# Tuning a minibinder against an Erysipelotrichales metallophosphoesterase

The target is a metallophosphoesterase from Erysipelotrichales, possibly a single domain of it: MIYVMSDIHGMYDKYIEMMDLIDLKENDTLYVLGDIVDRGNGSMKILKDMMKRPNVFGIFGNHELMMADCFNIITQEITNELLDNFDEEALMKLSDWMNNGAFQTIQEFKKLSKEEQKDIIEYLMEFTAYEEVTVNGKDYLLVHAGLGDFSEEKSLMNMM

The starting design is a 71-residue minibinder: MSAEALAREALLAQGDPDRLELRGVFRRESDRKVFAAIYRYPQQRVFFFVIDPDGSYREISRREYGRARLQ

Co-folded model of the target and the binder:
């Protein structure tokens, strides 16, 4: 069985409730369609649980992209000196992410050990922009905005 | 030999059973290679491998493992 999940936004208890409902079997596959992080206070807990599971895969949403764009900043001590020394474009990306609910994600990330931070970064860098799947002979494109549209004449070609 | 038996022999036979756990395994039909997911308790995450029919193996990414599952 192929399952899809979205709209988690750091809500660890919601994620666990959905995982319990799915009861994911070894031969099943789960795609999480982005927006895992930010707003809620459980973003790192969700990612850590996903990392333990071989059949759970992540697709980038806007929030994961904003976090990824800020990896260089959030792995360092954020001081006035650091902020003065980063280029303006990098600081604008951090500001935009902060305006989109990054505060609790950054706080959770900062509480992780350096090794755990490295593991989270590596895991997020394995996320994809899309996945192509075939179910019952029909092709689908999984993206952050949901399943992509395609015509009967063309499987996934119009979505690429 | 089953995909699980090959994976256990190649990846787990000489490891510490208290530190490693097989959490996923399948065979890709196109080339008969076996793909395995090994949970490492100290790191608390899953690592992925591809195993040739002769038992030789290499570490692969989660992305490569996931794509192989779709075949």
């Amino acid at each position: 069985m192929i399952y899809v999940m979205s709209d988690i936004h750091g809500m660890y208890d919601k994620y666990i409730e959905m995982m319990d409902l799915i009861d994911l079997k070894e031969n099943d596959t789960l795609y999480v369609l982005g927006d895992i992080v930010d707003r809620g206070n459980g973003s790192m807990k969700i990612l850590k649980d996903m990392m333990k599971r071989p059949n759970v895969f992540g697709i980038f949403g806007n929030h994961e992209l904003m976090m990824a764009d800020c990896f260089n900043i959030i792995t360092q001590e954020i001081t006035n000196e650091l902020l003065d020394n980063f280029d303006e474009e990098a600081l604008m990306k951090l500001s935009d992410w902060m305006n989109n609910g990054a505060f609790q994600t950054i706080q959770e990330f900062k509480k992780l050990s350096k090794e755990e931070q490295k593991d989270i970064i590596e895991y997020l860098m394995e996320f994809t922009a899309y996945e192509e799947v075939t179910v019952n002979g029909k092709d689908y494109l999984l993206v952050h905005a949901g399943l992509g549209d395609f015509s009967e004449e063309k499987s996934l070609m119009n979505m690429m | 030999m089953s995909a699980e038996a090959l994976a256990r022999e190649a990846l787990l036979a000489q490891g510490d059973p208290d530190r490693l756990e097989l959490r996923g395994v399948f065979r890709r039909e196109s080339d008969r290679k076996v793909f395995a997911a090994i949970y490492r308790y100290p790191q608390q995450r899953v690592f992925f491998f591809v195993i040739d029919p002769d038992g030789s193996y290499r570490e692969i990414s989660r992305r490569e493992y996931g794509r192989a599952r779709l075949q």

The target site includes a helix ending in Met51 and Lys52, a loop containing Pro54, and a strand bearing Phe57. Nearby lie an acidic helix, running through Asp119 and Glu126, and a strand carrying Glu131 and Glu132. All structures and outcomes here are computed, and none has been confirmed by experiment. Each round makes one change to the binder and compares it with the working design, the best so far.

## Round 1: position 70

Changing leucine 70 to lysine, in the binder's terminal loop, is predicted to be beneficial. Leucine rests against target Val133, whereas lysine forms a salt bridge with target Glu131 and a hydrogen bond to the Glu132 backbone. A positive charge appears to suit this acidic strand, and Lys70 enters the working design.

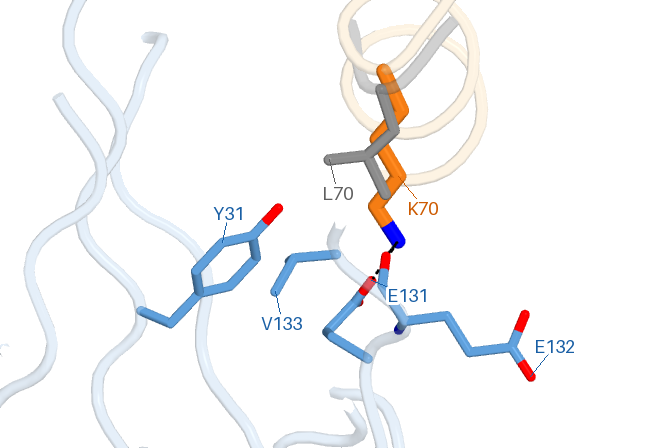
Leucine 70 to lysine, with the old side chain gray, the new one orange, and target Tyr31, Glu131, Glu132 and Val133 blue. In every panel, a dashed line is a polar contact in that particular model; the discussion ignores those that don't recur across predictions.

## Round 2: position 46

With valine 46 changed to glutamate, predicted affinity is much lower. Valine, on the binder's third strand, lies against target Lys52, Arg53 and Pro54 and makes a backbone-to-backbone hydrogen bond with Met51. Glutamate loses that bond and the Arg53 contact, suggesting that a charged group fits poorly despite the basic neighbors. Valine stays.

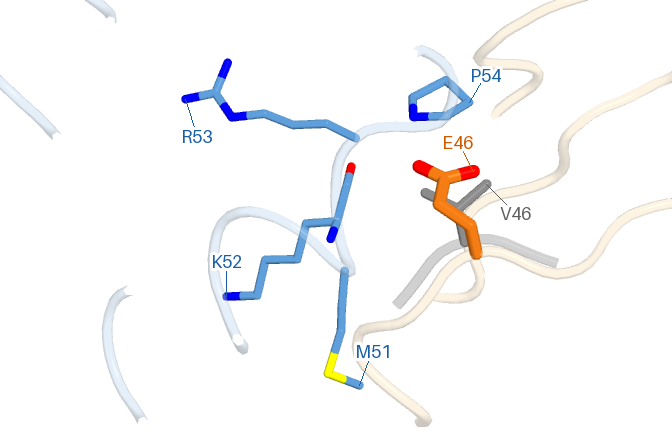
Valine 46 to glutamate, beside target Met51, Lys52, Arg53 and Pro54.

## Round 3: position 39

Tyrosine 39 to histidine, on the second strand, is predicted to be strongly deleterious. Tyrosine leans against target Lys52, but the smaller ring finds no lasting contact. Binder Arg23 and Ala37 also lose their hold on the target, and new contacts nearby apparently fail to compensate. The change is dropped.

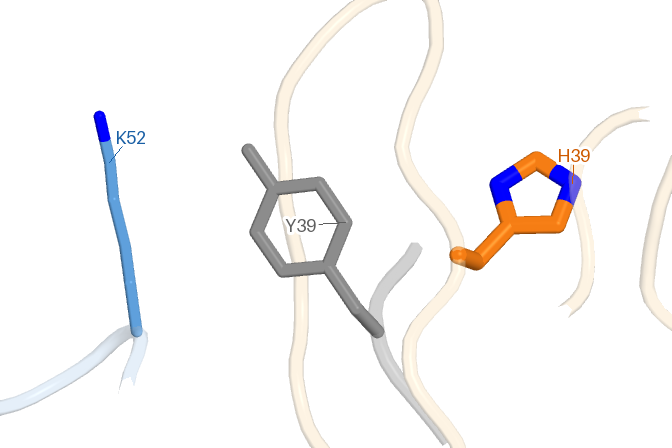
Tyrosine 39 to histidine, with target Lys52.

## Round 4: position 39

Tyrosine 39 to tryptophan comes out behind in the prediction. The larger ring still meets target Lys52, but binder Arg45 and Val46 lose their contacts with target Met51. Tyrosine, which stays, may be large enough to reach the lysine without disturbing the adjacent strand.

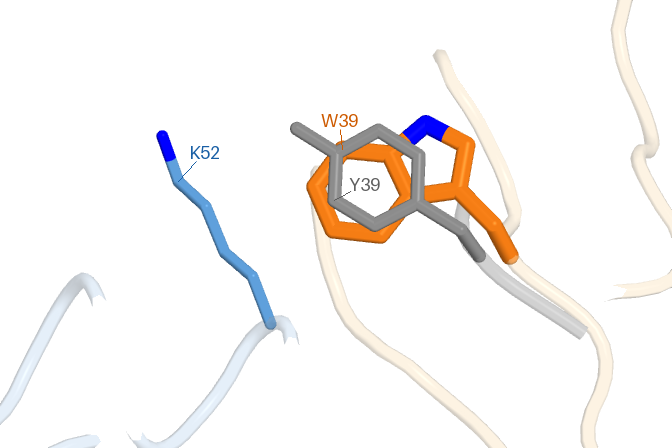
Tyrosine 39 to tryptophan, alongside target Lys52.

## Round 5: position 62

Changing arginine 62 to aspartate, in the second helix, lowers predicted affinity sharply. Arginine hydrogen-bonds to the backbone of target Met51, Arg53 and Val56 while lying against Phe57 and Tyr123. Aspartate is short and cannot donate such bonds. The variant has no reliably predicted binding position and is discarded.

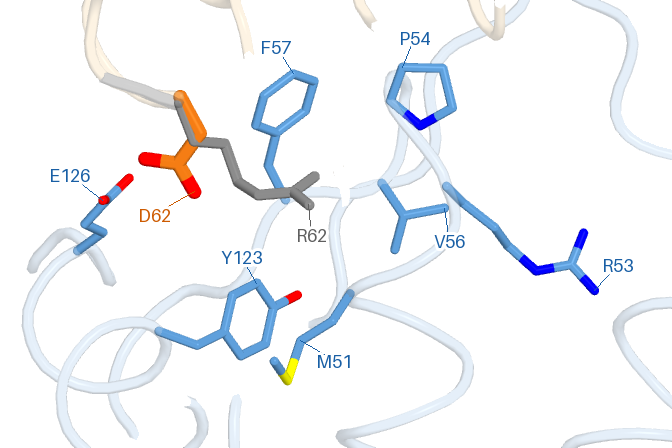
Arginine 62 to aspartate, with the variant overlaid on the earlier pose near target Met51, Arg53, Val56 and Phe57.

## Round 6: position 70

Lysine 70 to methionine is predicted to be deleterious. Methionine only grazes target Ile2, Thr29, Tyr31 and Val133, and the salt bridge and backbone hydrogen bond disappear. Length without charge seems insufficient, so lysine remains.

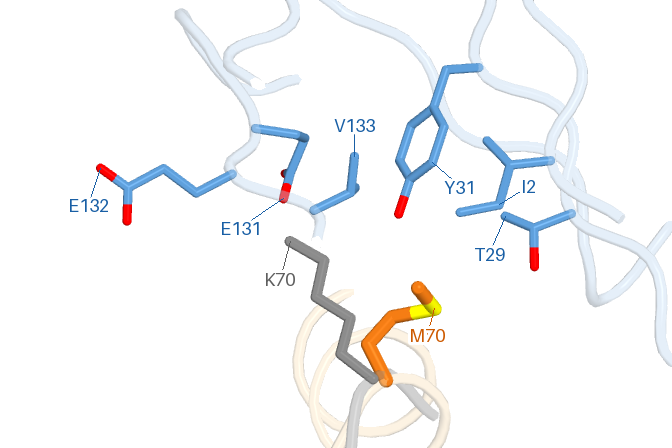
Lysine 70 to methionine, near target Tyr31, Glu131, Glu132 and Val133.

## Round 7: position 24

Glycine 24 to proline, on the first strand, falls far behind in the prediction. Glycine only brushes target Glu26 and Pro54, and proline makes no persistent contact, so contacts explain little. Proline's rigid ring and missing amide hydrogen may distort the strand. Glycine is retained.

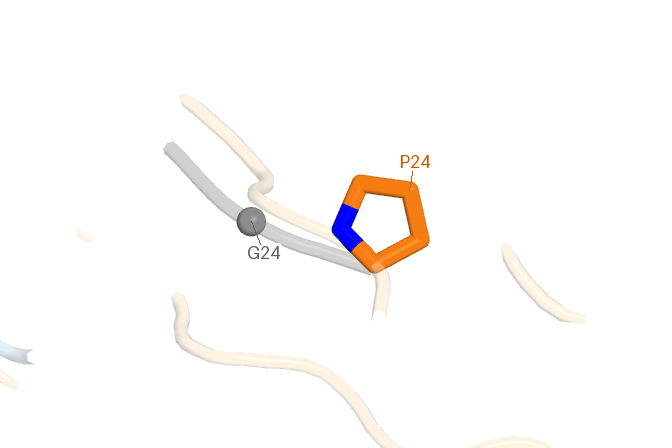
Glycine 24 to proline, with the old binder overlaid on the new pose and no target residue close enough to draw.

## Round 8: position 44

Predicted affinity is far lower when glutamine 44, on the third strand, becomes tryptophan. A faint contact with target Lys52 turns into real packing, but binder Arg45 and Val46 let go of target Met51. As in round 4, a bulky ring may be displacing the strand. The change is not kept.

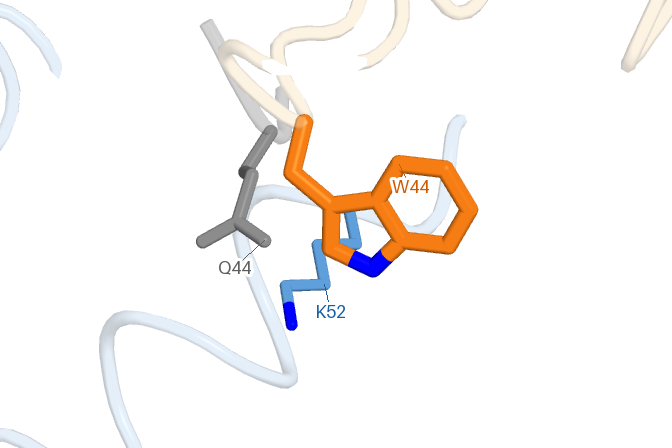
Glutamine 44 to tryptophan, next to target Lys52.

## Round 9: position 70

Lysine 70 to asparagine gives lower predicted affinity. Asparagine hydrogen-bonds to target Tyr31 but gives up the links to Glu131 and Glu132, while binder Arg63 stops packing against target Glu126. A neutral hydrogen bond seems a poor trade for the charge pair, and lysine stays.

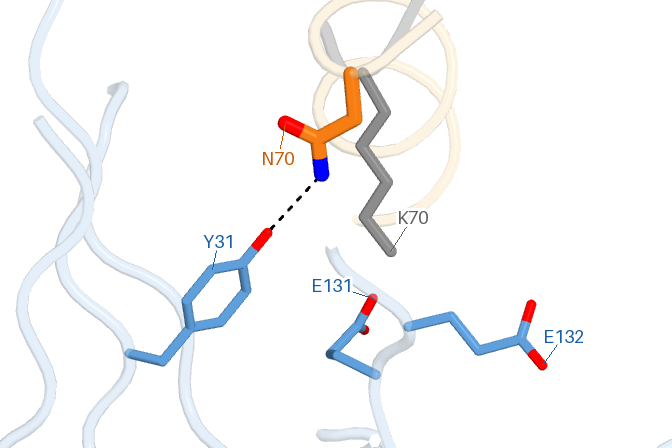
Lysine 70 to asparagine, with target Tyr31, Glu131 and Glu132.

## Round 10: position 48

Phenylalanine 48 to leucine, on the third strand, comes out ahead in the prediction. Phenylalanine sits against target Pro54, which leucine hardly reaches. Binder Arg69 gains contact with target Asn55, while binder Arg45 loses its salt bridge to target Glu122 and binder Val46 its contact with target Arg53. These exchanges do not clearly explain the gain. Leu48 joins the working design.

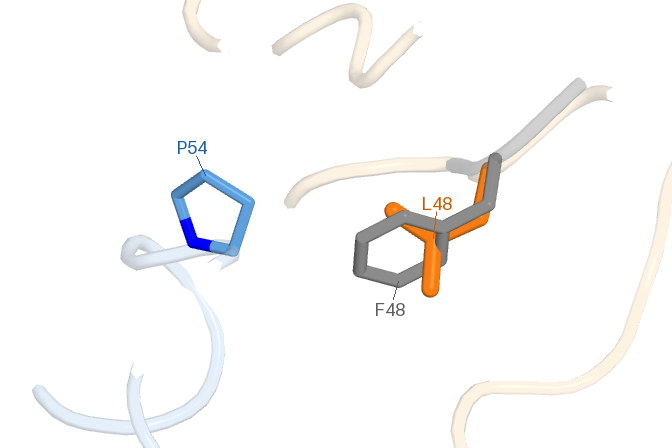
Phenylalanine 48 to leucine, beside target Pro54.

## Round 11: position 66

Glycine 66 to methionine, in the second helix, is predicted to be neutral. Glycine just skims target Phe57, whereas methionine settles against both Phe57 and Glu131. There seems to be room for a side chain but little reward for it, so glycine remains.

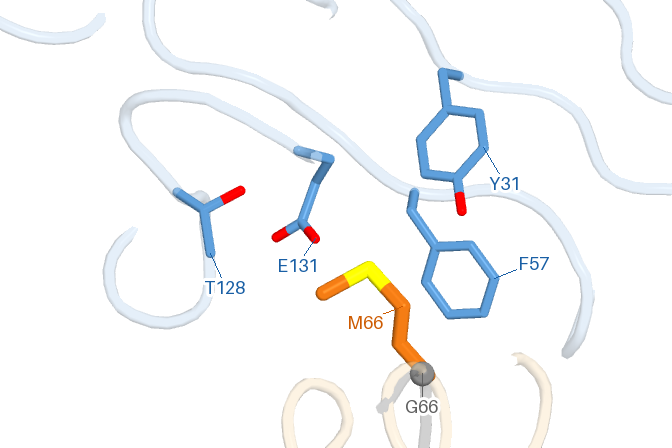
Glycine 66 to methionine, among target Tyr31, Phe57, Thr128 and Glu131.

## Round 12: position 63

Arginine 63 to glutamate, in the same helix, is predicted to be highly deleterious. Arginine hydrogen-bonds to the backbone of target Met125, Glu126 and Phe127, where the acidic helix ends. Glutamate touches only target Phe57, and the binder shifts, losing contacts elsewhere. Exposed carbonyls at a helix end generally favor positive donors, which may explain the loss. Arginine is kept.

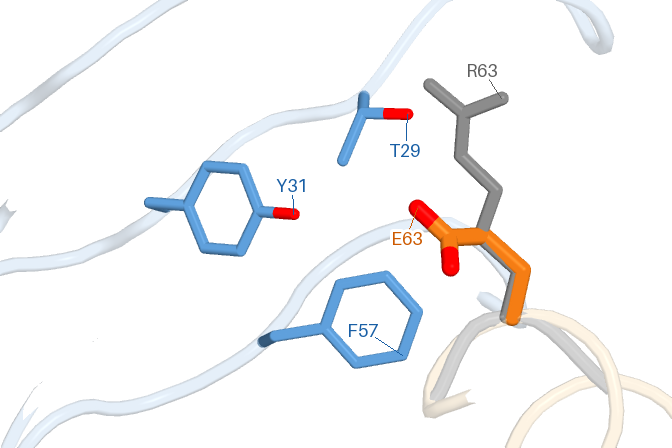
Arginine 63 to glutamate, with the old binder overlaid on the new pose near target Thr29, Tyr31 and Phe57.

## Round 13: position 70

Returning lysine 70 to leucine, now with Leu48 present, comes out behind in the prediction. Leucine makes only glancing contact with the target strand, in place of lysine's polar bonds to Glu131 and Glu132. This agrees with round 1, and lysine stays.

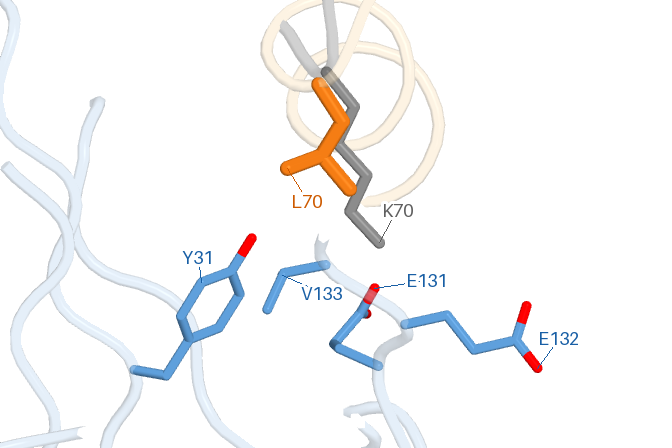
Lysine 70 to leucine, near target Tyr31, Glu131, Glu132 and Val133.

## Round 14: position 23

For arginine 23 to glutamine, on the first strand, predicted affinity is lower. Arginine hydrogen-bonds to the backbone of target Lys52 and lies along Pro54. Glutamine merely brushes them, probably because it is shorter, and is not adopted.

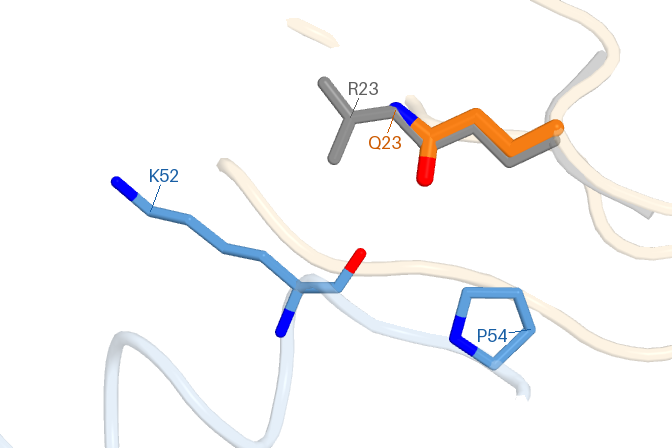
Arginine 23 to glutamine, with target Lys52 and Pro54.

## Round 15: position 62

Arginine 62 to leucine ends up far behind in the prediction. Leucine preserves the packing against target Phe57, Tyr123 and Glu126, but the hydrogen bonds to the Met51, Arg53 and Val56 backbone vanish and the binder moves. Together with round 5, this suggests that arginine's hydrogen-bonding tip anchors the complex. Arginine remains.

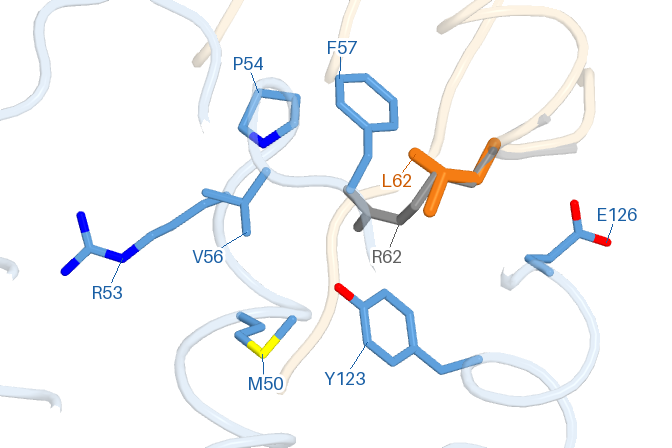
Arginine 62 to leucine, among target Arg53, Val56, Phe57, Tyr123 and Glu126.

## Round 16: position 70

Changing lysine 70 to serine is predicted to be deleterious. Serine makes no stable target contact, although binder Arg69 gains a hydrogen bond to the backbone of target Glu26. The missing link to the acidic strand is again the likely cost, and lysine is retained.

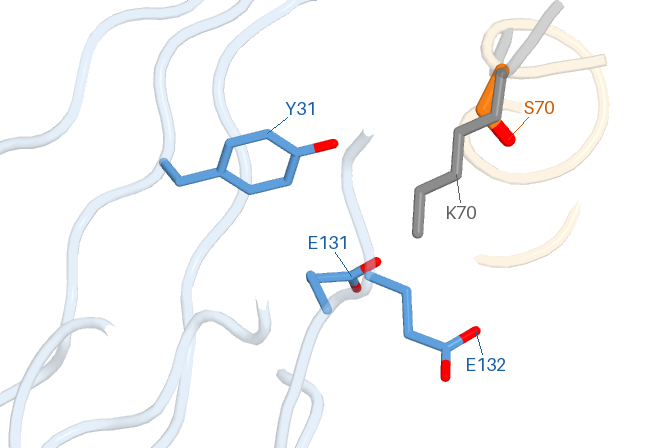
Lysine 70 to serine, near target Tyr31, Glu131 and Glu132.

## Round 17: position 46

Valine 46 to alanine greatly lowers predicted affinity. Alanine keeps the backbone bond with target Met51 and the Pro54 contact but no longer reaches Lys52, and binder Arg23 loses its hydrogen bond to that lysine. Since both glutamate and alanine fare badly, valine's compact, branched shape probably matters. Valine stays.

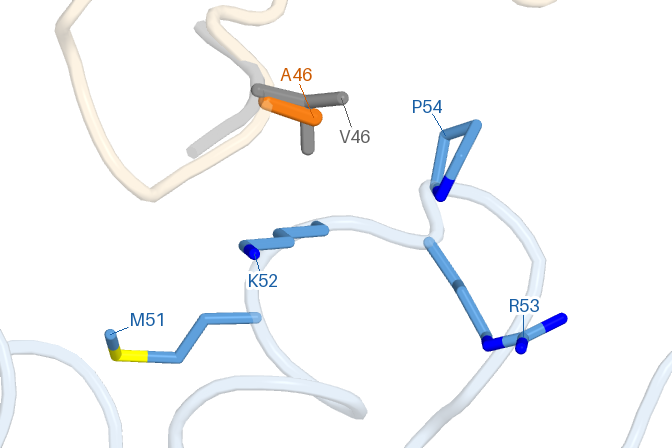
Valine 46 to alanine, beside target Met51, Lys52, Arg53 and Pro54.

## What this target wants from a binder

The best design carries leucine 70 to lysine and phenylalanine 48 to leucine, and comes out far ahead of the start in a confidently predicted complex.

Its sequence is: MSAEALAREALLAQGDPDRLELRGVFRRESDRKVFAAIYRYPQQRVFLFVIDPDGSYREISRREYGRARKQ

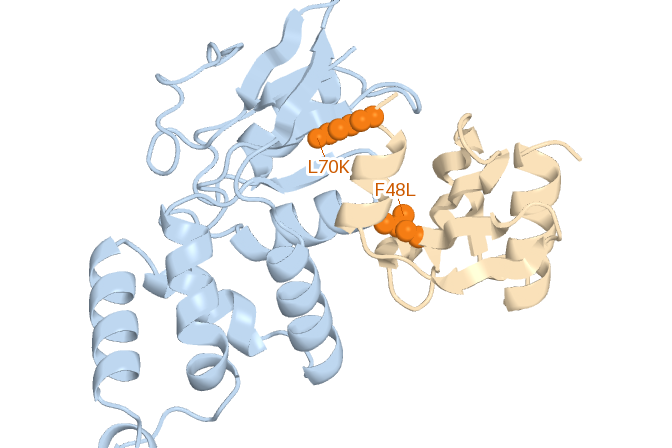
The final complex, with the target pale blue, the binder pale orange, and the changed side chains Leu48 and Lys70 as orange spheres.

The predictions favor long, positive side chains that reach the target's backbone. Binder Arg62 bonds to target Met51, Arg53 and Val56, binder Arg63 to target Met125 through Phe127, and binder Arg23 to target Lys52. At position 70, lysine pairs with target Glu131 and outperforms every uncharged residue tried.

Around target Lys52 and Pro54, the predictions favor a close fit: valine at binder position 46, tyrosine at 39, and leucine over phenylalanine at 48. Position 66 accepts methionine without predicted gain.

The changes to avoid, as modelled, are acidic residues at 46, 62 or 63, smaller side chains at 23, 39, 46 or 62, and proline at 24. Tryptophan at 39 or 44 is also disfavored, and in both cases the binder's third strand loses its backbone bond to target Met51.